An arginine on a loop was the most distinctive residue of this site, offering both a charged tip and a long stem for a binder to lean on. It belonged to our target, a carboxymuconolactone decarboxylase family protein from Sphingomonadales, and the design facing it was a minibinder of 63 residues. All the structures and outcomes here came from computation, and none was measured in an experiment.

The target's sequence was: MRLTEPRLAPLGDADLNPDQEAVLAGFRTGGRDYNIFRTFARDPAALKAFLVWGGHVLSNDNPLGARRREIAILRTGFLCKAGYEWARHVPIARHAGMSEAEIAAIKAGAGDPAWDEPDRALLTATDALVTDHFIDDAGWQALCAYFSEAERLALIFTVGQYTMVSMFLNSVGVQLDGDVTLDPDLVPRG

The starting binder was: MTEDEIYDKDAQQERFEAKVAAFDEYLEELRENGEADLTDEDLEARREAQVIVFLAEFVALFF

That arginine was Arg32. The binder's third helix ran past it and over the target's Gly26, Phe27, Leu51 and Leu58, and its terminal Phe63 lay among the target's Ile36, Phe37, Phe50 and Tyr162. The first helix met the target's Ile92 and His95, and the second met the loop bearing Ser59 and Asn60. Mutations were always in the binder, and each mutant was compared with the best design so far, the template.

We begin with Gln13Thr, Ile52Met and Phe63Ile, which left predicted affinity about the same. Thr13 hydrogen-bonded to the backbone of the target's Asn60, and Met52 extended its packing to the target's Ala22. Ile63 gave up the target's Ile36 and Leu58 but made a backbone hydrogen bond to His89. These exchanges may have cancelled out, and the template stayed.

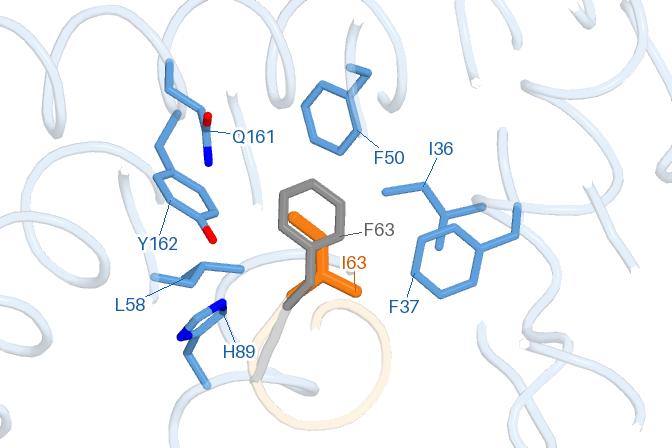
Phe63Ile near the target's Phe37, Phe50 and Tyr162, with the old side chain gray, the new one orange and target residues blue. The close-ups each come from a single predicted structure, whose polar contacts are dashed; the text counts only contacts that most of the models share.

Glu3Tyr, Tyr7Arg, Phe58Asn and Phe63Leu brought a large predicted loss. The mutant could not be placed reliably, so its contacts were unknown. It had lost the rings that lay against the target's Ile92, Leu58 and Phe37, plausibly too much nonpolar surface to give up at once.

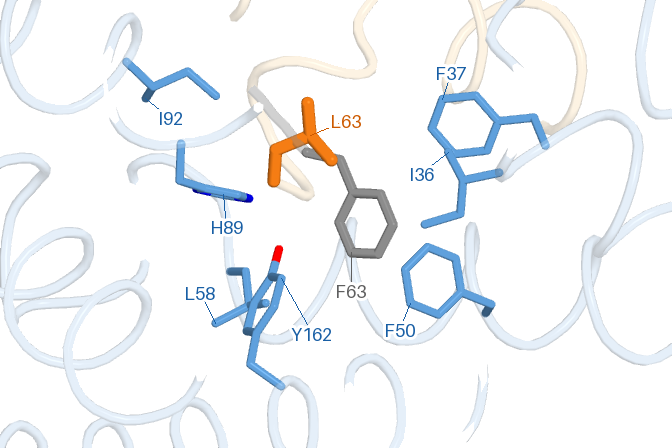
Phe63Leu with the target's Ile36, Phe37, Phe50 and Tyr162.

With Gln13Asn alone, computed binding held steady. The shorter amide on the second helix still rested on the target's Ser59 and Asn60 and added a hydrogen bond to the Asn60 backbone. The binder's Asp10 lost its own bond to Asn60, so this looked like an even trade, and it was not kept.

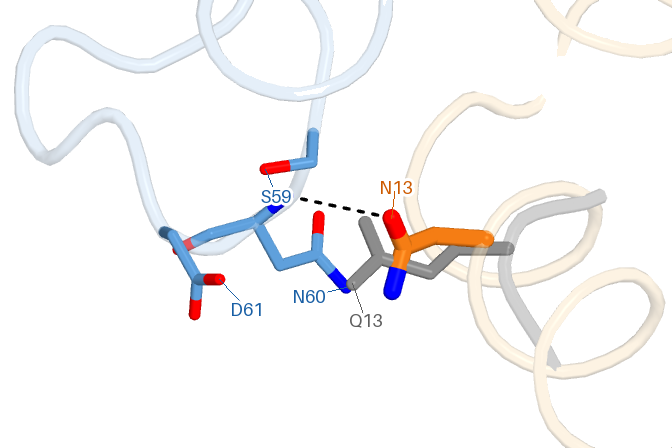
Gln13Asn beside the target's Ser59, Asn60 and Asp61.

For Gln13His, Ala60Asn and Phe63Lys, predicted affinity decreased sharply, and no trustworthy pose emerged. The binder's Ala60 had sat against the target's Phe27 and Arg32, and Phe63 among hydrophobic side chains. Burying an amide and a charge there would probably be costly, though the individual effects could not be separated.

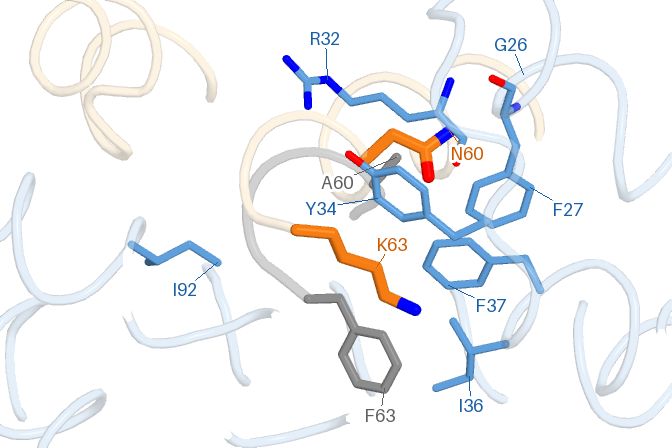
Phe63Lys and Ala60Asn, laid onto the earlier design's pose, with the target's Phe27, Arg32, Ile36 and Phe37.

Together, Ile6Gln, Val53Ser, Leu55Trp and Phe62Met were predicted to diminish binding. Gln6 found a hydrogen bond to the target's Arg32, and Met62 kept the contact with the target's Leu58. On the third helix, however, Ser53 only grazed the target's Gly26, where valine had packed, and Trp55 shifted from the target's Val52 to Gly55. The salt bridge from the binder's Glu48 to the target's Lys48 also went. A poorer seat for this helix may have outweighed the new bond.

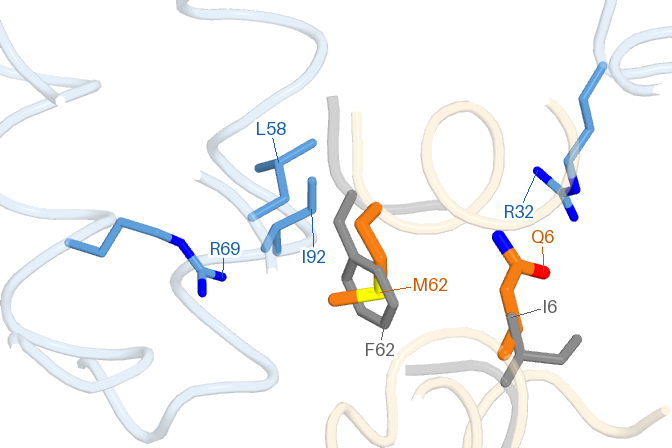
Phe62Met and Ile6Gln with the target's Arg32 and Leu58.

Phe63Leu by itself made no appreciable difference to computed binding. Leucine no longer reached the target's Ile36 or Val165 but still lay against Phe37, Phe50, Leu58 and Tyr162. The binder's last position apparently did not need a ring. The template was unchanged.

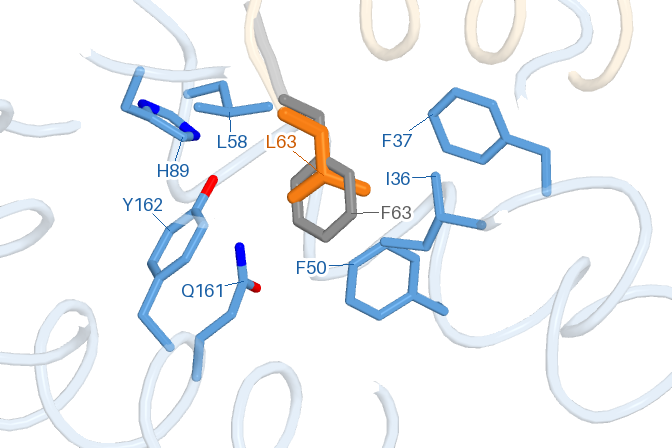
Phe63Leu among the target's Phe37, Phe50, Leu58 and Tyr162.

Asp4Gln, Ile6Gln, Gln13Met and Leu61Phe gave a predicted loss. Gln4 gained a hydrogen bond to the backbone of the target's His95, while Gln6 merely brushed Arg32 and Phe61 leaned on it as leucine had. Met13 kept the target's Ser59 but left Asn60, and the binder's Asp10 lost its bond there too. Letting go of that polar loop was one possible cause.

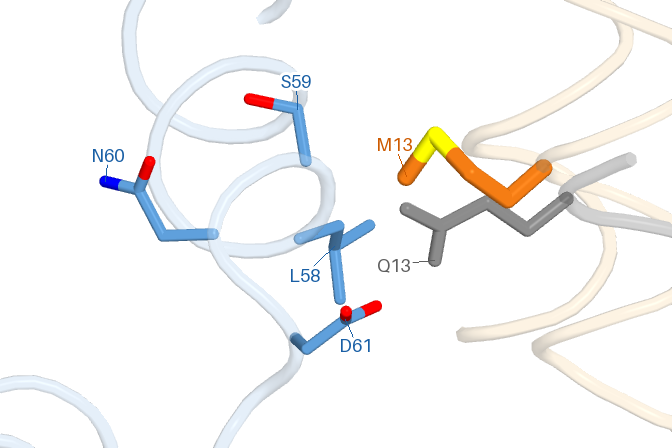
Gln13Met beside the target's Ser59 and Asn60.

With the single mutation Tyr7Ser, computed binding went down. The tyrosine on the first helix had covered the target's Ile92 and His95, whereas serine scarcely reached His95. Because nothing else was mutated, this suggested that the broad ring supplied useful packing that a small hydroxyl side chain could not replace.

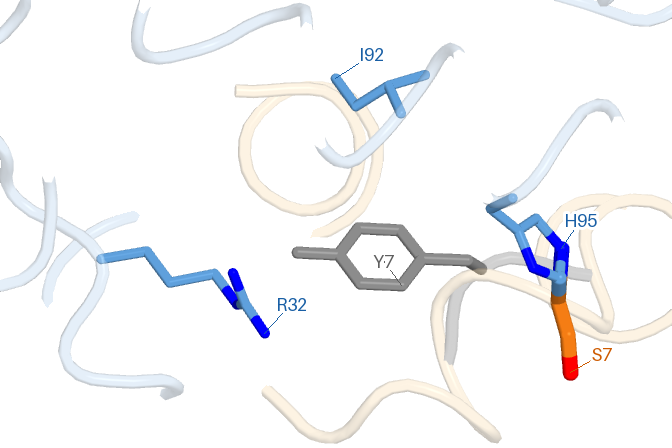
Tyr7Ser facing the target's Ile92 and His95.

The combination of Glu3Gln, Tyr7Leu, Asp10Tyr and Ala56Leu was predicted to diminish binding severely. Its placement was too uncertain to read. In the template, Ala56 fitted against the target's Gly26, Phe27 and Leu51, where leucine might have crowded the helix, but the Tyr7 ring and the hydrogen-bonding Asp10 had been replaced as well.

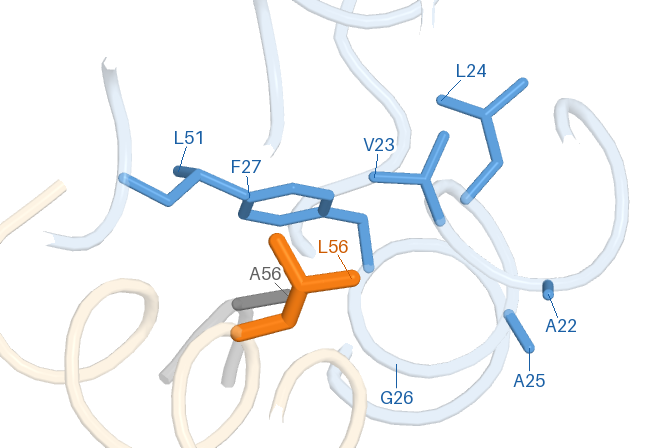
Ala56Leu with the target's Gly26, Phe27 and Leu51.

Predicted affinity decreased with Glu3Tyr, Asp10Leu and Leu61Trp. Tyr3 made no lasting contact, where glutamate had touched the target's His95. Leu10 could not reproduce aspartate's hydrogen bond to the target's Asn60, and Trp61, despite its size, hardly met Arg32. Each new side chain engaged the target less than the old one.

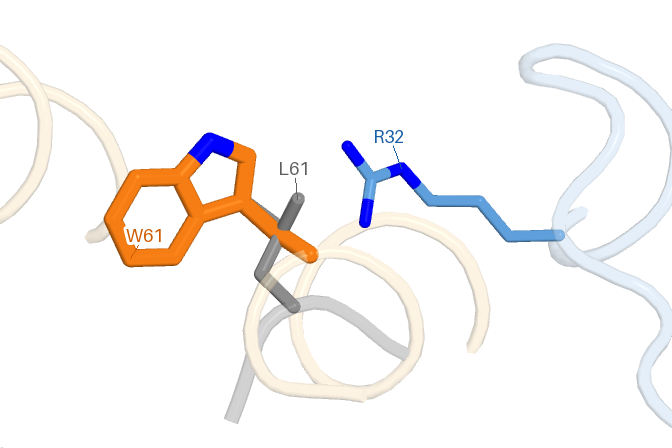
Leu61Trp next to the target's Arg32.

Val53Ile, Ala60Leu and Phe63Ile also came out as a predicted loss. Ile53 only skimmed the target's Gly26, Leu60 lost alanine's packing on Phe27 and barely reached Arg32, and Ile63 retained just Phe37 and Phe50. Larger side chains at binder positions 53 and 60 may have kept the helix from settling close.

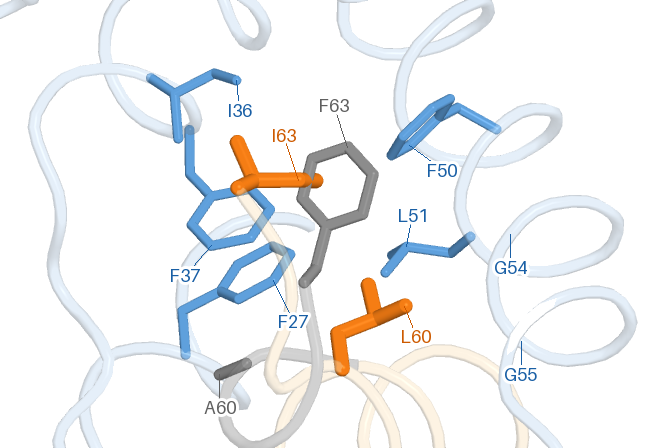
Phe63Ile and Ala60Leu with the target's Phe27, Phe37 and Phe50.

When Ile52Ala, Ala56Met, Glu57Lys and Phe58Ile were combined, computed binding went down steeply, with no dependable pose. All four lay on the third helix. Ile52 had packed against the target's Val23 and Lys48, and Glu57 had hydrogen-bonded to Thr29. Ala56 was again enlarged, which fitted the idea of a tight space without proving it.

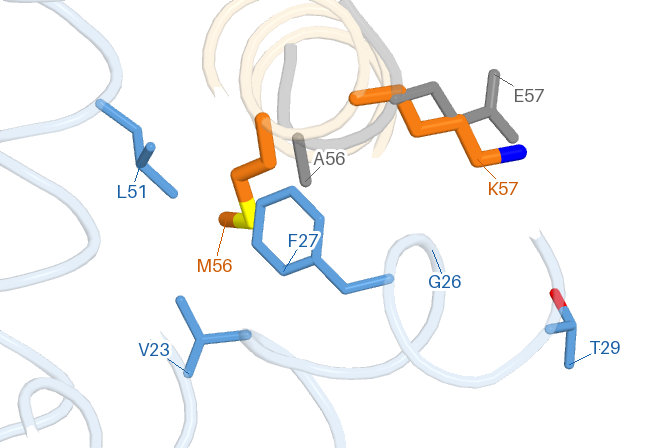
Ala56Met and Glu57Lys near the target's Gly26, Phe27 and Thr29.

Leu55Phe alone produced a large predicted loss. The binder's leucine had packed on the target's Leu51 and Val52. The ring, like tryptophan earlier, kept Leu51 but exchanged Val52 for Gly55, and the binder's Ile52 came off the target's Val23. A branched aliphatic shape seemed to suit this spot better than a flat ring, although the contacts did not explain the size of the drop.

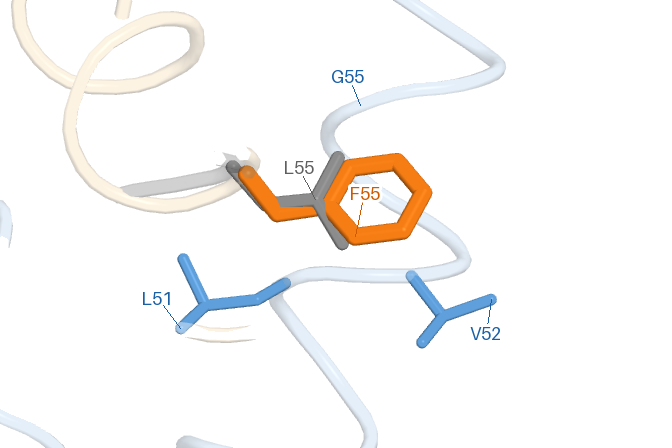
Leu55Phe with the target's Leu51, Val52 and Gly55.

Ile6Arg was predicted to boost binding. Isoleucine on the first helix had only grazed the target's Arg32, while the longer arginine reached a hydrogen bond with Tyr34, and the binder's Tyr7 added a backbone bond to the target's His95. These may have offset the new positive charge near the target's Arg32 and Arg88. This mutant became the template.

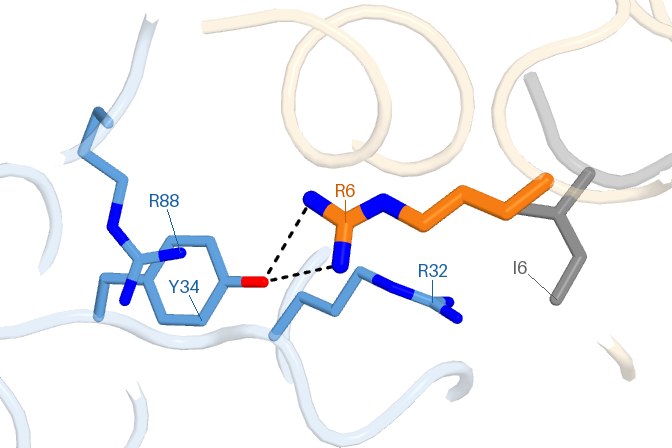
Ile6Arg among the target's Arg32, Tyr34 and Arg88.

On that background, Lys9Phe, Phe58Tyr and Phe63Leu yielded a predicted gain. Lys9 had hydrogen-bonded to the backbone of the target's Leu58 but sat near the like charge of Arg69. Phenylalanine removed that charge and packed on the target's Ala66, Ile92 and Ala96, while Tyr58 now supplied a bond to the Leu58 backbone. Leu63 lay against the target's Tyr34, Phe37 and Arg88, with a backbone bond to Tyr162. Phe63Leu had been neutral alone, which hinted at the other two, but all three entered the template together.

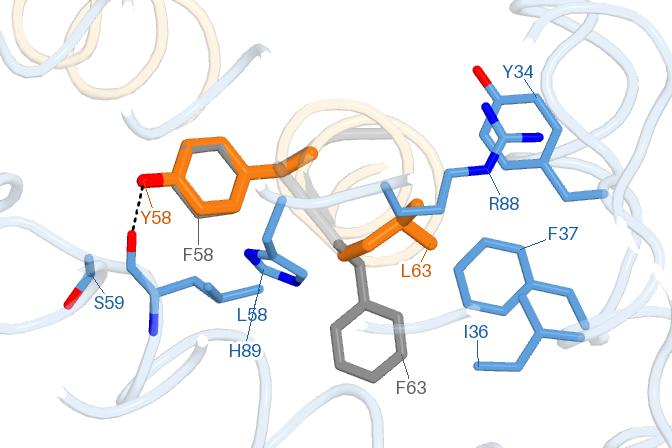
Phe63Leu and Phe58Tyr with the target's Tyr34, Phe37, Leu58 and Arg88.

With the reversion Arg6Ile, predicted affinity decreased. The hydrogen bond to the target's Tyr34 and the packing on Arg32 gave way to a glancing touch on Arg32. Arginine was thus preferred in both backgrounds, perhaps for its reach, and it stayed.

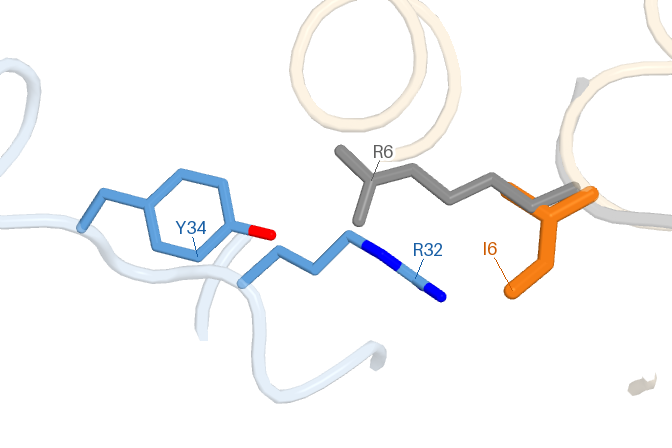
Arg6Ile beside the target's Arg32 and Tyr34.

Asp10Glu, Gln13Asn and Ala21Glu, all on the second helix, left computed binding essentially level. Asn13 hydrogen-bonded to the target's Asn60, as glutamine had to its backbone, but Glu10 lost aspartate's bond to that residue. Position 21 had no steady target contact before or after. The template was retained.

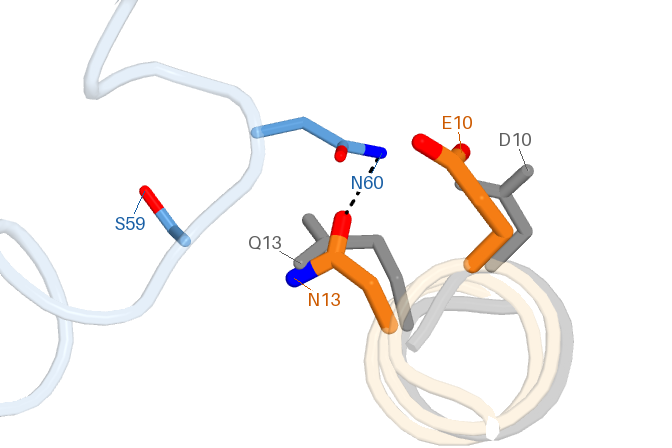
Gln13Asn and Asp10Glu by the target's Ser59 and Asn60.

For Asp10Glu, Ala11Gly, Gln13Asn and Arg46Leu, computed binding went up. Glu10 now packed on the target's Asn60 and made a backbone hydrogen bond to it. Asn13 bonded to both the side chain and backbone of Asn60 and rested on Ser59, although the binder's Arg6 lost its bond to the target's Tyr34. The same mutations at 10 and 13 had just given no gain, so Gly11, Leu46 or leaving Ala21 intact may have mattered indirectly, since none of those positions held steady contact with the target. All four mutations were kept.

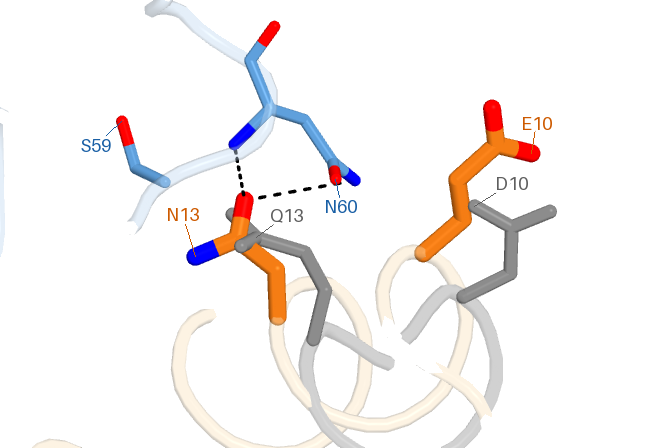
Gln13Asn and Asp10Glu with the target's Ser59 and Asn60.

That mutant was the best overall, with a confidently modelled interface and a large predicted gain over the start. It carried Ile6Arg, Lys9Phe, Asp10Glu, Ala11Gly, Gln13Asn, Arg46Leu, Phe58Tyr and Phe63Leu.

Its sequence was: MTEDERYDFEGQNERFEAKVAAFDEYLEELRENGEADLTDEDLEALREAQVIVFLAEYVALFL

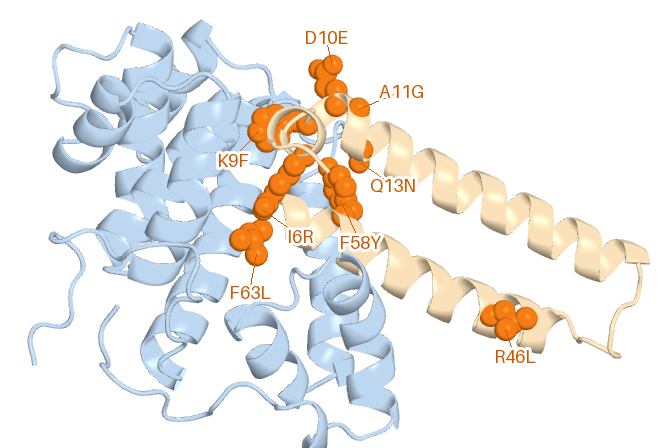
The final complex, with the target pale blue, the binder pale orange and side chains that differ from the start as orange spheres.

So what did this target want from a binder? The clearest preferences in the predictions came from single mutations: leucine at binder position 55 against the target's Leu51 and Val52, tyrosine at 7 over Ile92 and His95, and arginine at 6 beside Arg32, despite the like charge. Position 63, by the target's Phe37, accepted either leucine or phenylalanine.

More tentatively, from combined mutations, the predictions favored alanines at binder positions 56 and 60 against the target's Phe27, phenylalanine at 9 on the patch around Ala66 and Ala96, and tyrosine at 58 to bond with the Leu58 backbone. They also favored polar residues at 10 and 13 that engaged the target's Asn60. They argued against a ring at 55 or a small residue at 7 and, less firmly, against bulk at 56 or 60 and a charge at 63.